Engineer: A lone tyrosine stands out among the aliphatic side chains on the helices of our target, the exodeoxyribonuclease 7 small subunit from unclassified Gammaproteobacteria.

Target: MNKKSKNPLSTFENDLQKMQTILEDIESNELNLEETIEKYKLGIELSKRCQKALEEAQQKIKIVSNEQKK

Starting minibinder: PLEDMTFEEILKEIKKEAKDEKELLILLSTYLFPYFAVKLEKMKEKIKKMIDKDPKLSEKEKIKMKKEIEEMYEEFYEEYVKNIKKLMQ

Predicted complex (target, then binder):
Amino acid sequence: MNKKSKNPLSTFENDLQKMQTILEDIESNELNLEETIEKYKLGIELSKRCQKALEEAQQKIKIVSNEQKK
Amino acid sequence: PLEDMTFEEILKEIKKEAKDEKELLILLSTYLFPYFAVKLEKMKEKIKKMIDKDPKLSEKEKIKMKKEIEEMYEEFYEEYVKNIKKLMQ
């Protein structure tokens, strides 16, 4: 069932699974040099996406956590 | 320690520990970013070794490719450090 969610967290979990697959591919040493570099680039991109998704969600938490007047 | 865990194991532990969505996000940021940094550094080092061992690459090509791989990690690491500083503030 396809959700039309704009929630960054759903994309985040997908990116984690992709990252795990990339790790397994590189650790297997079944890839040639070019393929391994491409997987590494994808891993970097996925990590940046995960950081951005968490940062966006954390902006809401930062507002609440900075509230010491509650 | 987290260094011995897979992404799936880390996520499972964080979901078990988190009491709500806010805490889930904090724990993910706190534990997953260092894990990314460690894993990506290991990938970088493996690729550098593969470059050094490739008989088809000239010395100039090896230097250029290793520099490119290193620069990608450095850019990611700078972002990671910035995110950690934001979390601590």

Analyst: That is the target's Tyr40. All structures and binding effects here come from computation, with no experiment behind them.

Engineer: I'll name substitutions in the binder, and the residues they touch belong to the target. Glu21 in helix 2 grazes Leu9, and Phe76 in helix 3 packs on Ile44 and Ser47. How would Glu21Arg with Phe76Leu change the interaction?

Analyst: It likely wouldn't, by the predictions. Arg21 reaches Ile61, and Leu76 keeps the old partners and adds Lys48, so a ring seems unnecessary there.

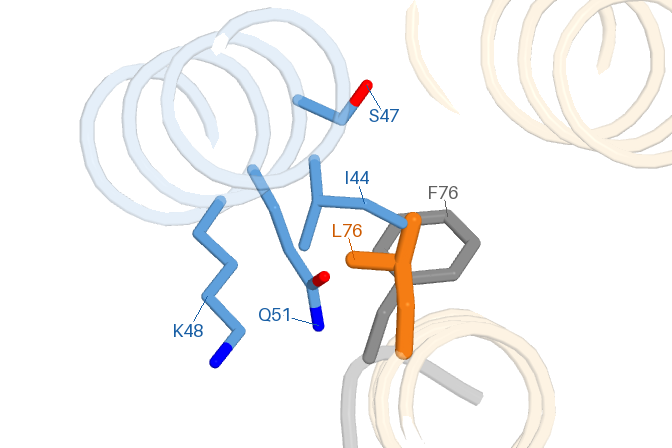
Phe76Leu by Ile44, Ser47 and Lys48, with the old side chain gray, the new orange and target residues blue. The close-ups each come from a single predicted structure, whose polar contacts are dashed; some don't hold up in repeat predictions, and the text doesn't count them.

Engineer: Phe7 in helix 1 covers Met19, Gln20 and Leu23; Ile69 in helix 3 meets Ile37 and Tyr40. True or false: Phe7Ser with Ile69Met weakens binding.

Analyst: False; predicted binding holds. Ser7 only hydrogen-bonds to Gln20, while Met69 preserves the isoleucine's contacts, perhaps because it is also hydrophobic.

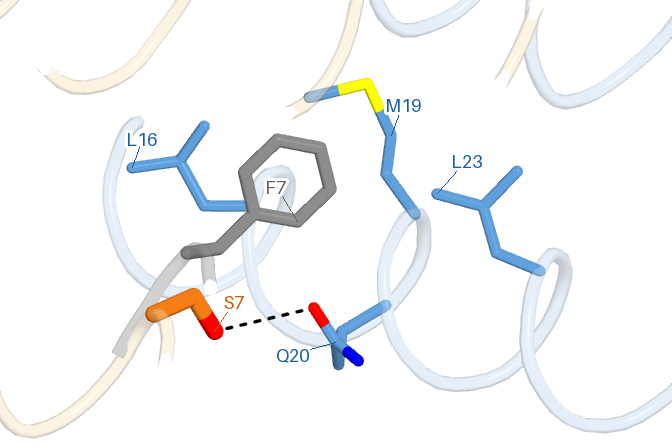
Phe7Ser near Met19, Gln20 and Leu23.

Engineer: In helix 2, Ile26 has no steady partner, and Phe36 touches Leu16, Met19 and Ser47. Do Ile26Lys and Phe36Val give the target a stronger partner?

Analyst: No, an equivalent one, as modelled. Lys26 stays free and Val36 retains only Met19, suggesting that the ring contributes little.

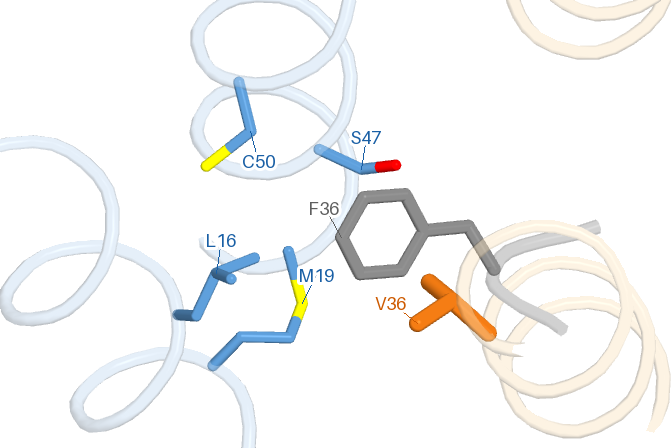
Phe36Val near Leu16, Met19 and Ser47.

Engineer: Leu32 in helix 2 rests on Phe12 and Leu16, and Ile69 on Ile37 and Tyr40. What would Leu32Asn with Ile69Gly do?

Analyst: It is predicted to weaken binding. Asn32 loses Phe12, and Gly69 keeps just a backbone hydrogen bond to Tyr40. Stripping hydrophobic cover from either patch could be responsible.

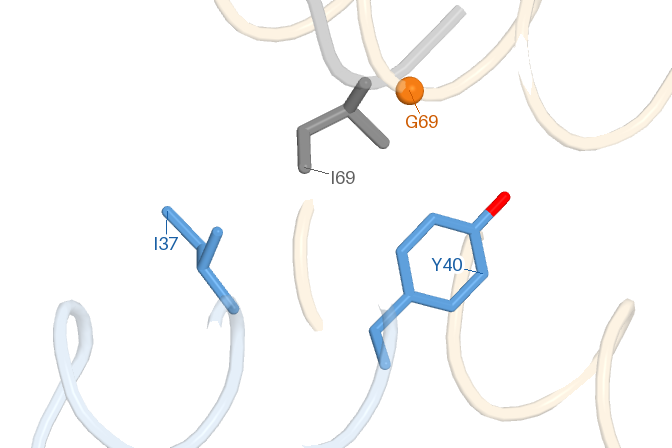
Ile69Gly beside Ile37 and Tyr40.

Engineer: Next are Leu2Pro, Lys22Glu, Lys39Ile and Leu87Met. Leu2 is free in a loop, helix 2's Lys22 and Lys39 touch Ile61 and Leu23 respectively, and helix 3's Leu87 brushes Gln58. True or false: this mutant binds less well.

Analyst: False; it is predicted to bind better and becomes the parent sequence. Ile39 offers Leu23 a fully nonpolar neighbor, and Met87 packs against Gln58 with a backbone hydrogen bond. Either may help, while Pro2 and Glu22 touch little.

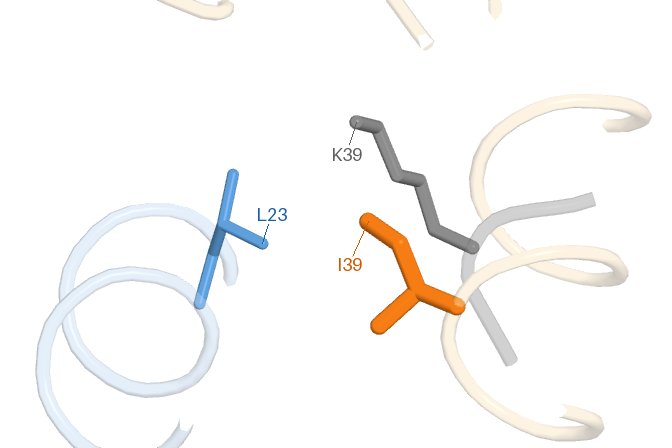
Lys39Ile beside Leu23.

Engineer: Phe36 contacts Leu16, Met19, Ser47 and Cys50. In helix 3, Phe76 touches Ser47 and Tyr80 skims Gln51. Do Phe36Lys, Phe76Glu and Tyr80Glu make a stronger partner?

Analyst: Yes, a stronger one by prediction, and all three carry forward. Lys36 lies along Leu16 and Met19 and hydrogen-bonds to Ser47's backbone. Glu76 hydrogen-bonds to Ser47 and forms a salt bridge with Lys48, while Glu80 meets Gln51. Together they probably satisfy polar groups that the rings mostly just covered.

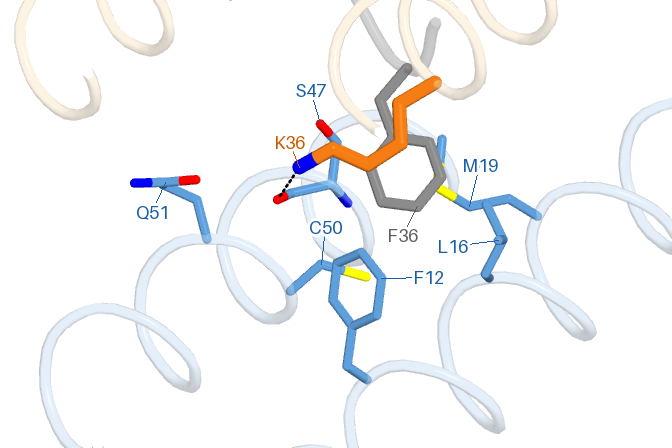
Phe36Lys among Leu16, Met19, Ser47 and Cys50.

Engineer: Leu40 in helix 2 sits against Met19, Gly43 and Ile44, and Glu80 against Gln51. How would Leu40Met with Glu80Leu affect things?

Analyst: Predicted binding falls sharply. Met40 adds Tyr40 and Ser47 as neighbors, but Leu80 nearly loses Gln51. The longer methionine may fit poorly, or leucine may be unsuited to that polar patch.

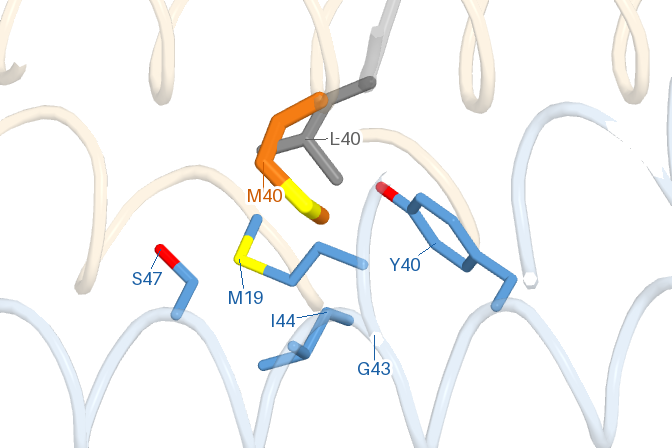
Leu40Met among Met19, Tyr40, Gly43 and Ile44.

Engineer: Along helix 2, Glu22 hydrogen-bonds to Gln58 and Ser29 to Gln51, Leu24 is free, and Ile47 covers Thr36, Ile37 and Tyr40. True or false: Glu22Leu, Leu24Ile, Ser29Gly and Ile47Met together bind worse.

Analyst: True, far worse in the prediction. Met47 keeps its partners and Ile24 finds Leu9, but those hydrogen bonds vanish. Their loss may contribute, as may glycine loosening the helix.

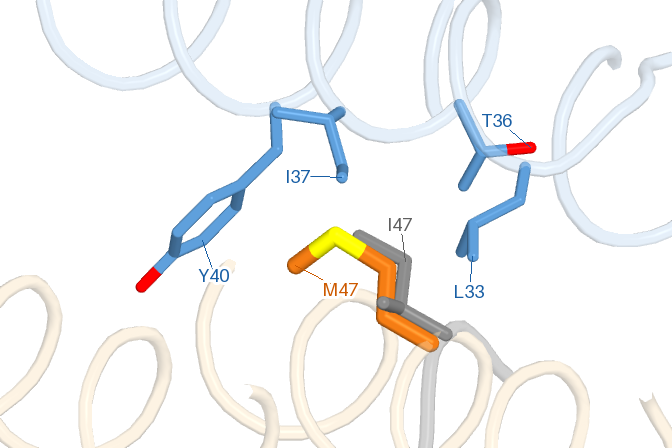
Ile47Met by Thr36, Ile37 and Tyr40.

Engineer: Leu25 in helix 2 touches Ala57 and Gln58; Glu75 in helix 3 has no steady contact. Is the mutant with Leu25Tyr and Glu75Asp a stronger partner?

Analyst: No, a weaker one, as computed. Tyr25 packs on Leu54, Ala57 and Ile61, and the binder's Glu22 lets go of Gln58. Asp75 touches nothing, though aspartate's low helix propensity could matter.

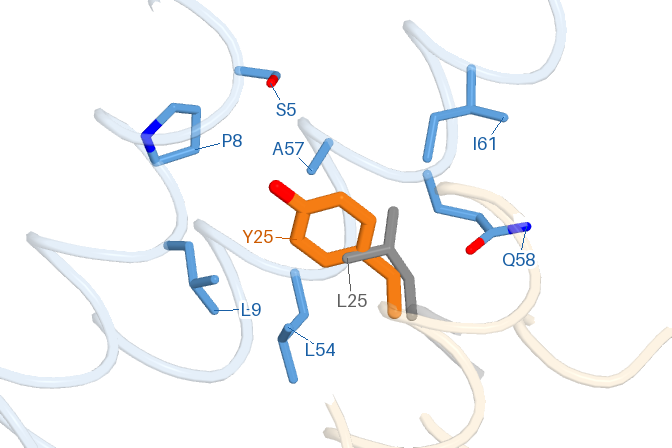
Leu25Tyr near Leu54, Ala57, Gln58 and Ile61.

Engineer: In helix 2, Leu28 meets Leu9, Phe12 and Leu54, and Lys42 meets Leu23. How would Leu28Tyr with Lys42Trp change binding?

Analyst: We would expect it to weaken. Tyr28 trades Leu54 for a hydrogen bond to Glu13, and Trp42 spreads onto Ile26 and Glu27. The rings may disturb the fit despite their reach.

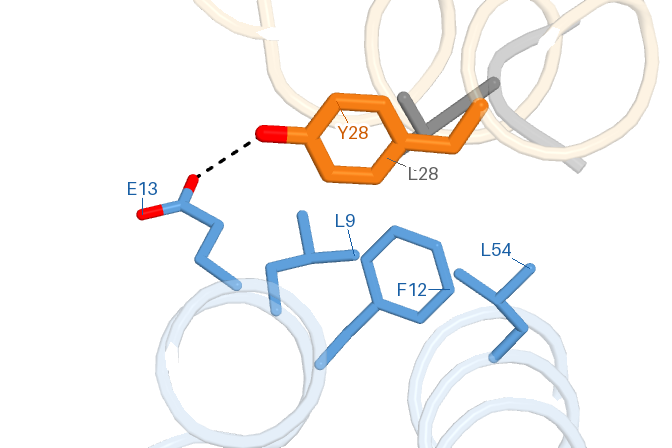
Leu28Tyr near Leu9, Phe12, Glu13 and Leu54.

Engineer: Glu21 touches Ile61, Leu40 sits by Met19, Gly43 and Ile44, and Ile69 by Ile37 and Tyr40. True or false: Glu21Arg, Leu40His and Ile69Met bind worse than the parent sequence.

Analyst: True; the prediction is far worse, with no reliable placement of the binder. Arg21 and Met69 were tolerated in earlier mutants, so suspicion falls on His40, a polar ring in a snug hydrophobic spot.

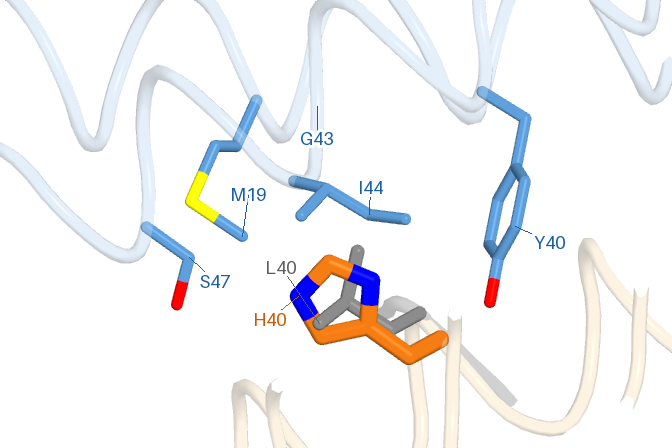
Leu40His with Met19, Gly43 and Ile44.

Engineer: Glu3 is free in a loop, and Leu25 lies on Ala57 and Gln58. Do Glu3Gly and Leu25Tyr give a stronger partner?

Analyst: No, a comparable one, as modelled. Gly3 stays free, while Tyr25 keeps those neighbors and adds Pro8 and Ile61. Tyrosine can apparently fit here, which casts more suspicion on Asp75 earlier.

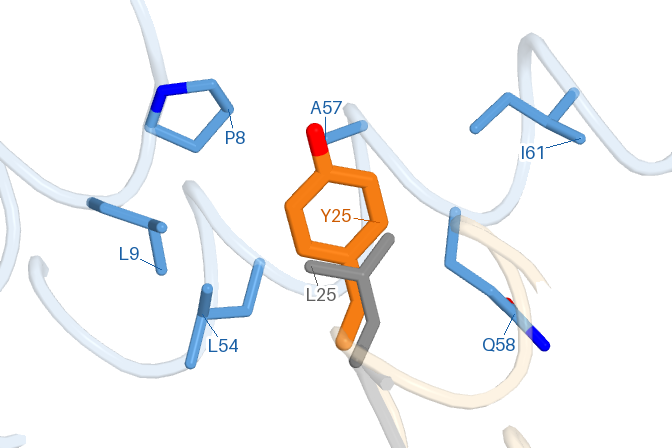
Leu25Tyr near Pro8, Ala57, Gln58 and Ile61.

Engineer: Glu22 bonds to Gln58, while Ile47 and helix 3's Met72 and Tyr73 all contact Tyr40. What would Glu22Met, Ile47Gln, Met72Leu and Tyr73Asn do?

Analyst: They greatly weaken predicted binding. The binder shifts, Met22 packs on Gln58 without the hydrogen bond, and the other three disengage. Dismantling the cluster around the target's Tyr40 is a plausible cause.

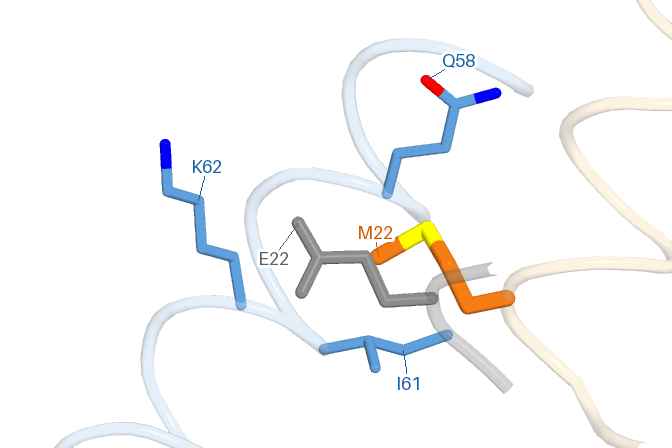
Glu22Met near Gln58, Ile61 and Lys62.

Engineer: Ser29 bonds to Gln51, and Ile47 covers Thr36, Ile37 and Tyr40. True or false: Ser29Met with Ile47Thr reduces binding.

Analyst: False; it is expected to bind about as well. Met29 only grazes Leu54, Thr47 keeps just Thr36, and the binder's Glu22 leaves Gln58. None of the lost contacts seems essential, so they hardly explain the earlier drops alone.

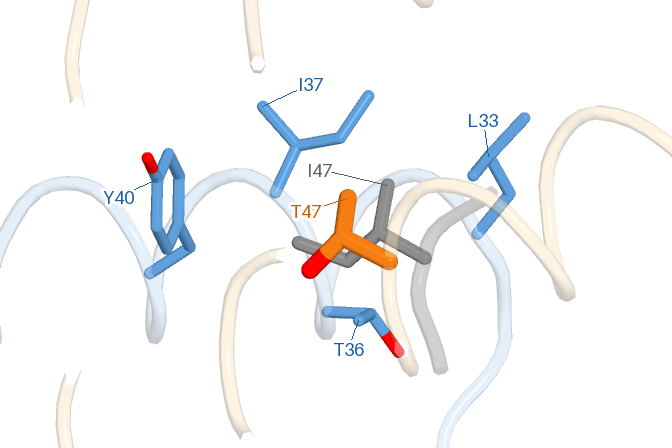
Ile47Thr by Thr36, Ile37 and Tyr40.

Engineer: Leu25 rests on Ala57 and Gln58, and Tyr35, also in helix 2, has no steady partner. Do Leu25Tyr and Tyr35Val make a stronger partner?

Analyst: Yes, by prediction, and this becomes the parent sequence. Tyr25 adds Phe12, and Val35 reaches Leu16, both plausible hydrophobic gains. Since Tyr25 brought no benefit in other pairings, Val35 or the combination probably matters.

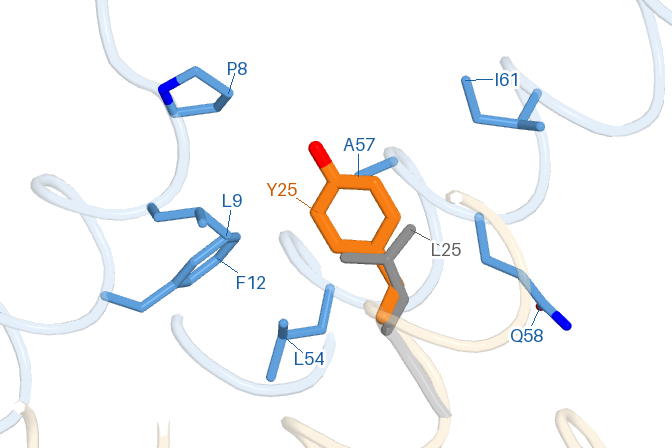
Leu25Tyr near Phe12, Ala57 and Gln58.

Engineer: Met43 in helix 2 spans Ile22, Leu23, Ile26 and Tyr40. In helix 3, Tyr73 has a backbone hydrogen bond with Tyr40, and Glu79 brushes Lys48. How would Met43Val, Tyr73Val and Glu79Val act?

Analyst: Computed binding drops steeply, and the binder shifts. Val43 loses Ile22 and Leu23, Val73 hardly reaches Tyr40, and Val79 is free. Valine may be too short here, and it favors helices less.

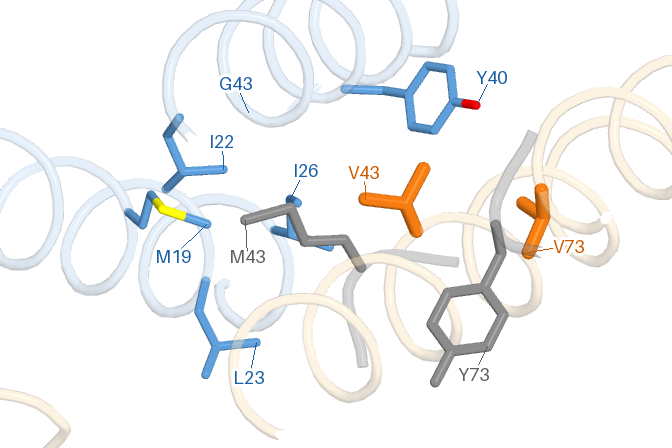
Met43Val and Tyr73Val around Ile22, Leu23, Ile26 and Tyr40.

Engineer: Ile26 touches Gln58, Ile39 touches Met19 and Leu23, and Asp54, in a loop, skims Leu33. True or false: Ile26Phe, Ile39Met and Asp54Asn weaken binding.

Analyst: True, according to the prediction. Met39 adds Leu16 and Gln20, and Asn54 changes little. Phe26 slips off Gln58, and the binder's Tyr25 and Val35 lose Phe12 and Leu16, which may outweigh the gains.

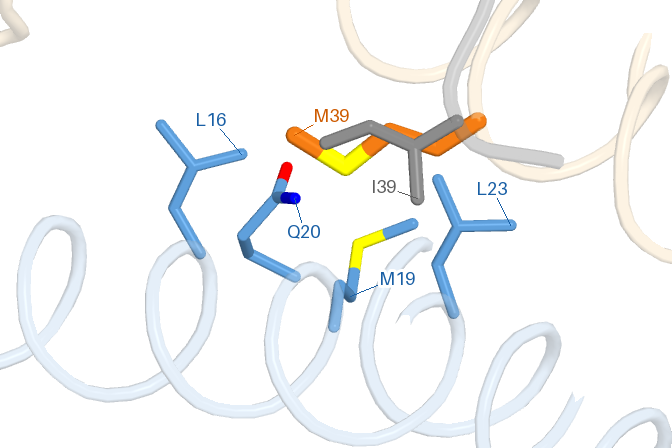
Ile39Met near Leu16, Met19, Gln20 and Leu23.

Engineer: In helix 2, Glu21 touches Ile61, Ile26 touches Gln58, and Lys44 touches Tyr40; helix 3's Glu71 is free. Do Glu21Pro, Ile26Val, Lys44Ala and Glu71Lys give a stronger partner?

Analyst: No, a weaker one, as modelled. Pro21 and Ala44 keep their neighbors and Lys71 stays free, but Val26 barely reaches Gln58. The binder's Glu22 and Lys36 lose hydrogen bonds to Gln58 and Ser47, perhaps through a subtle repositioning.

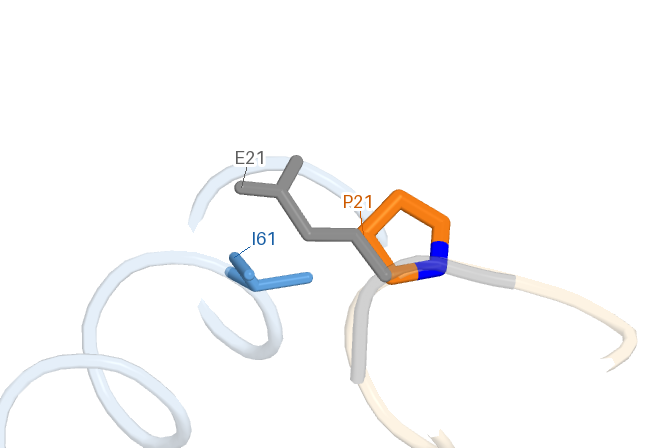
Glu21Pro beside Ile61.

Engineer: Which design comes out best?

Analyst: The one that gained Leu25Tyr and Tyr35Val, predicted to bind far better than the start. It also carries Leu2Pro, Lys22Glu, Phe36Lys, Lys39Ile, Phe76Glu, Tyr80Glu and Leu87Met.

Its sequence: PPEDMTFEEILKEIKKEAKDEEELYILLSTYLFPVKAVILEKMKEKIKKMIDKDPKLSEKEKIKMKKEIEEMYEEEYEEEVKNIKKMMQ

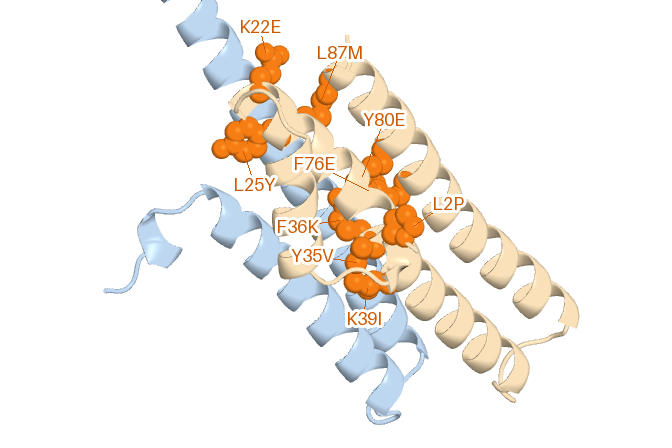
The final complex, target pale blue and binder pale orange, with side chains that differ from the start as orange spheres.

Engineer: So what does this target want?

Analyst: The predictions favor a hydrophobic center: binder Leu40 against the target's Met19, Gly43 and Ile44, Ile39 on Leu23, and Met43, Ile69, Met72 and Tyr73 around the target's Tyr40. Binder Tyr25, Leu28 and Val35 extend that cover across Phe12, Leu54 and Leu16. The target's Ser47, Lys48 and Gln51 appear to prefer charged partners, supplied by Lys36, Glu76 and Glu80, and its Gln58 is met by Glu22 and Met87.

They disfavor mutants that replace binder Leu40, shrink several side chains around the target's Tyr40, or add bulky rings at binder positions 28 and 42 together. These preferences are inferred from combined substitutions, and extra contacts alone do not ensure better predicted binding.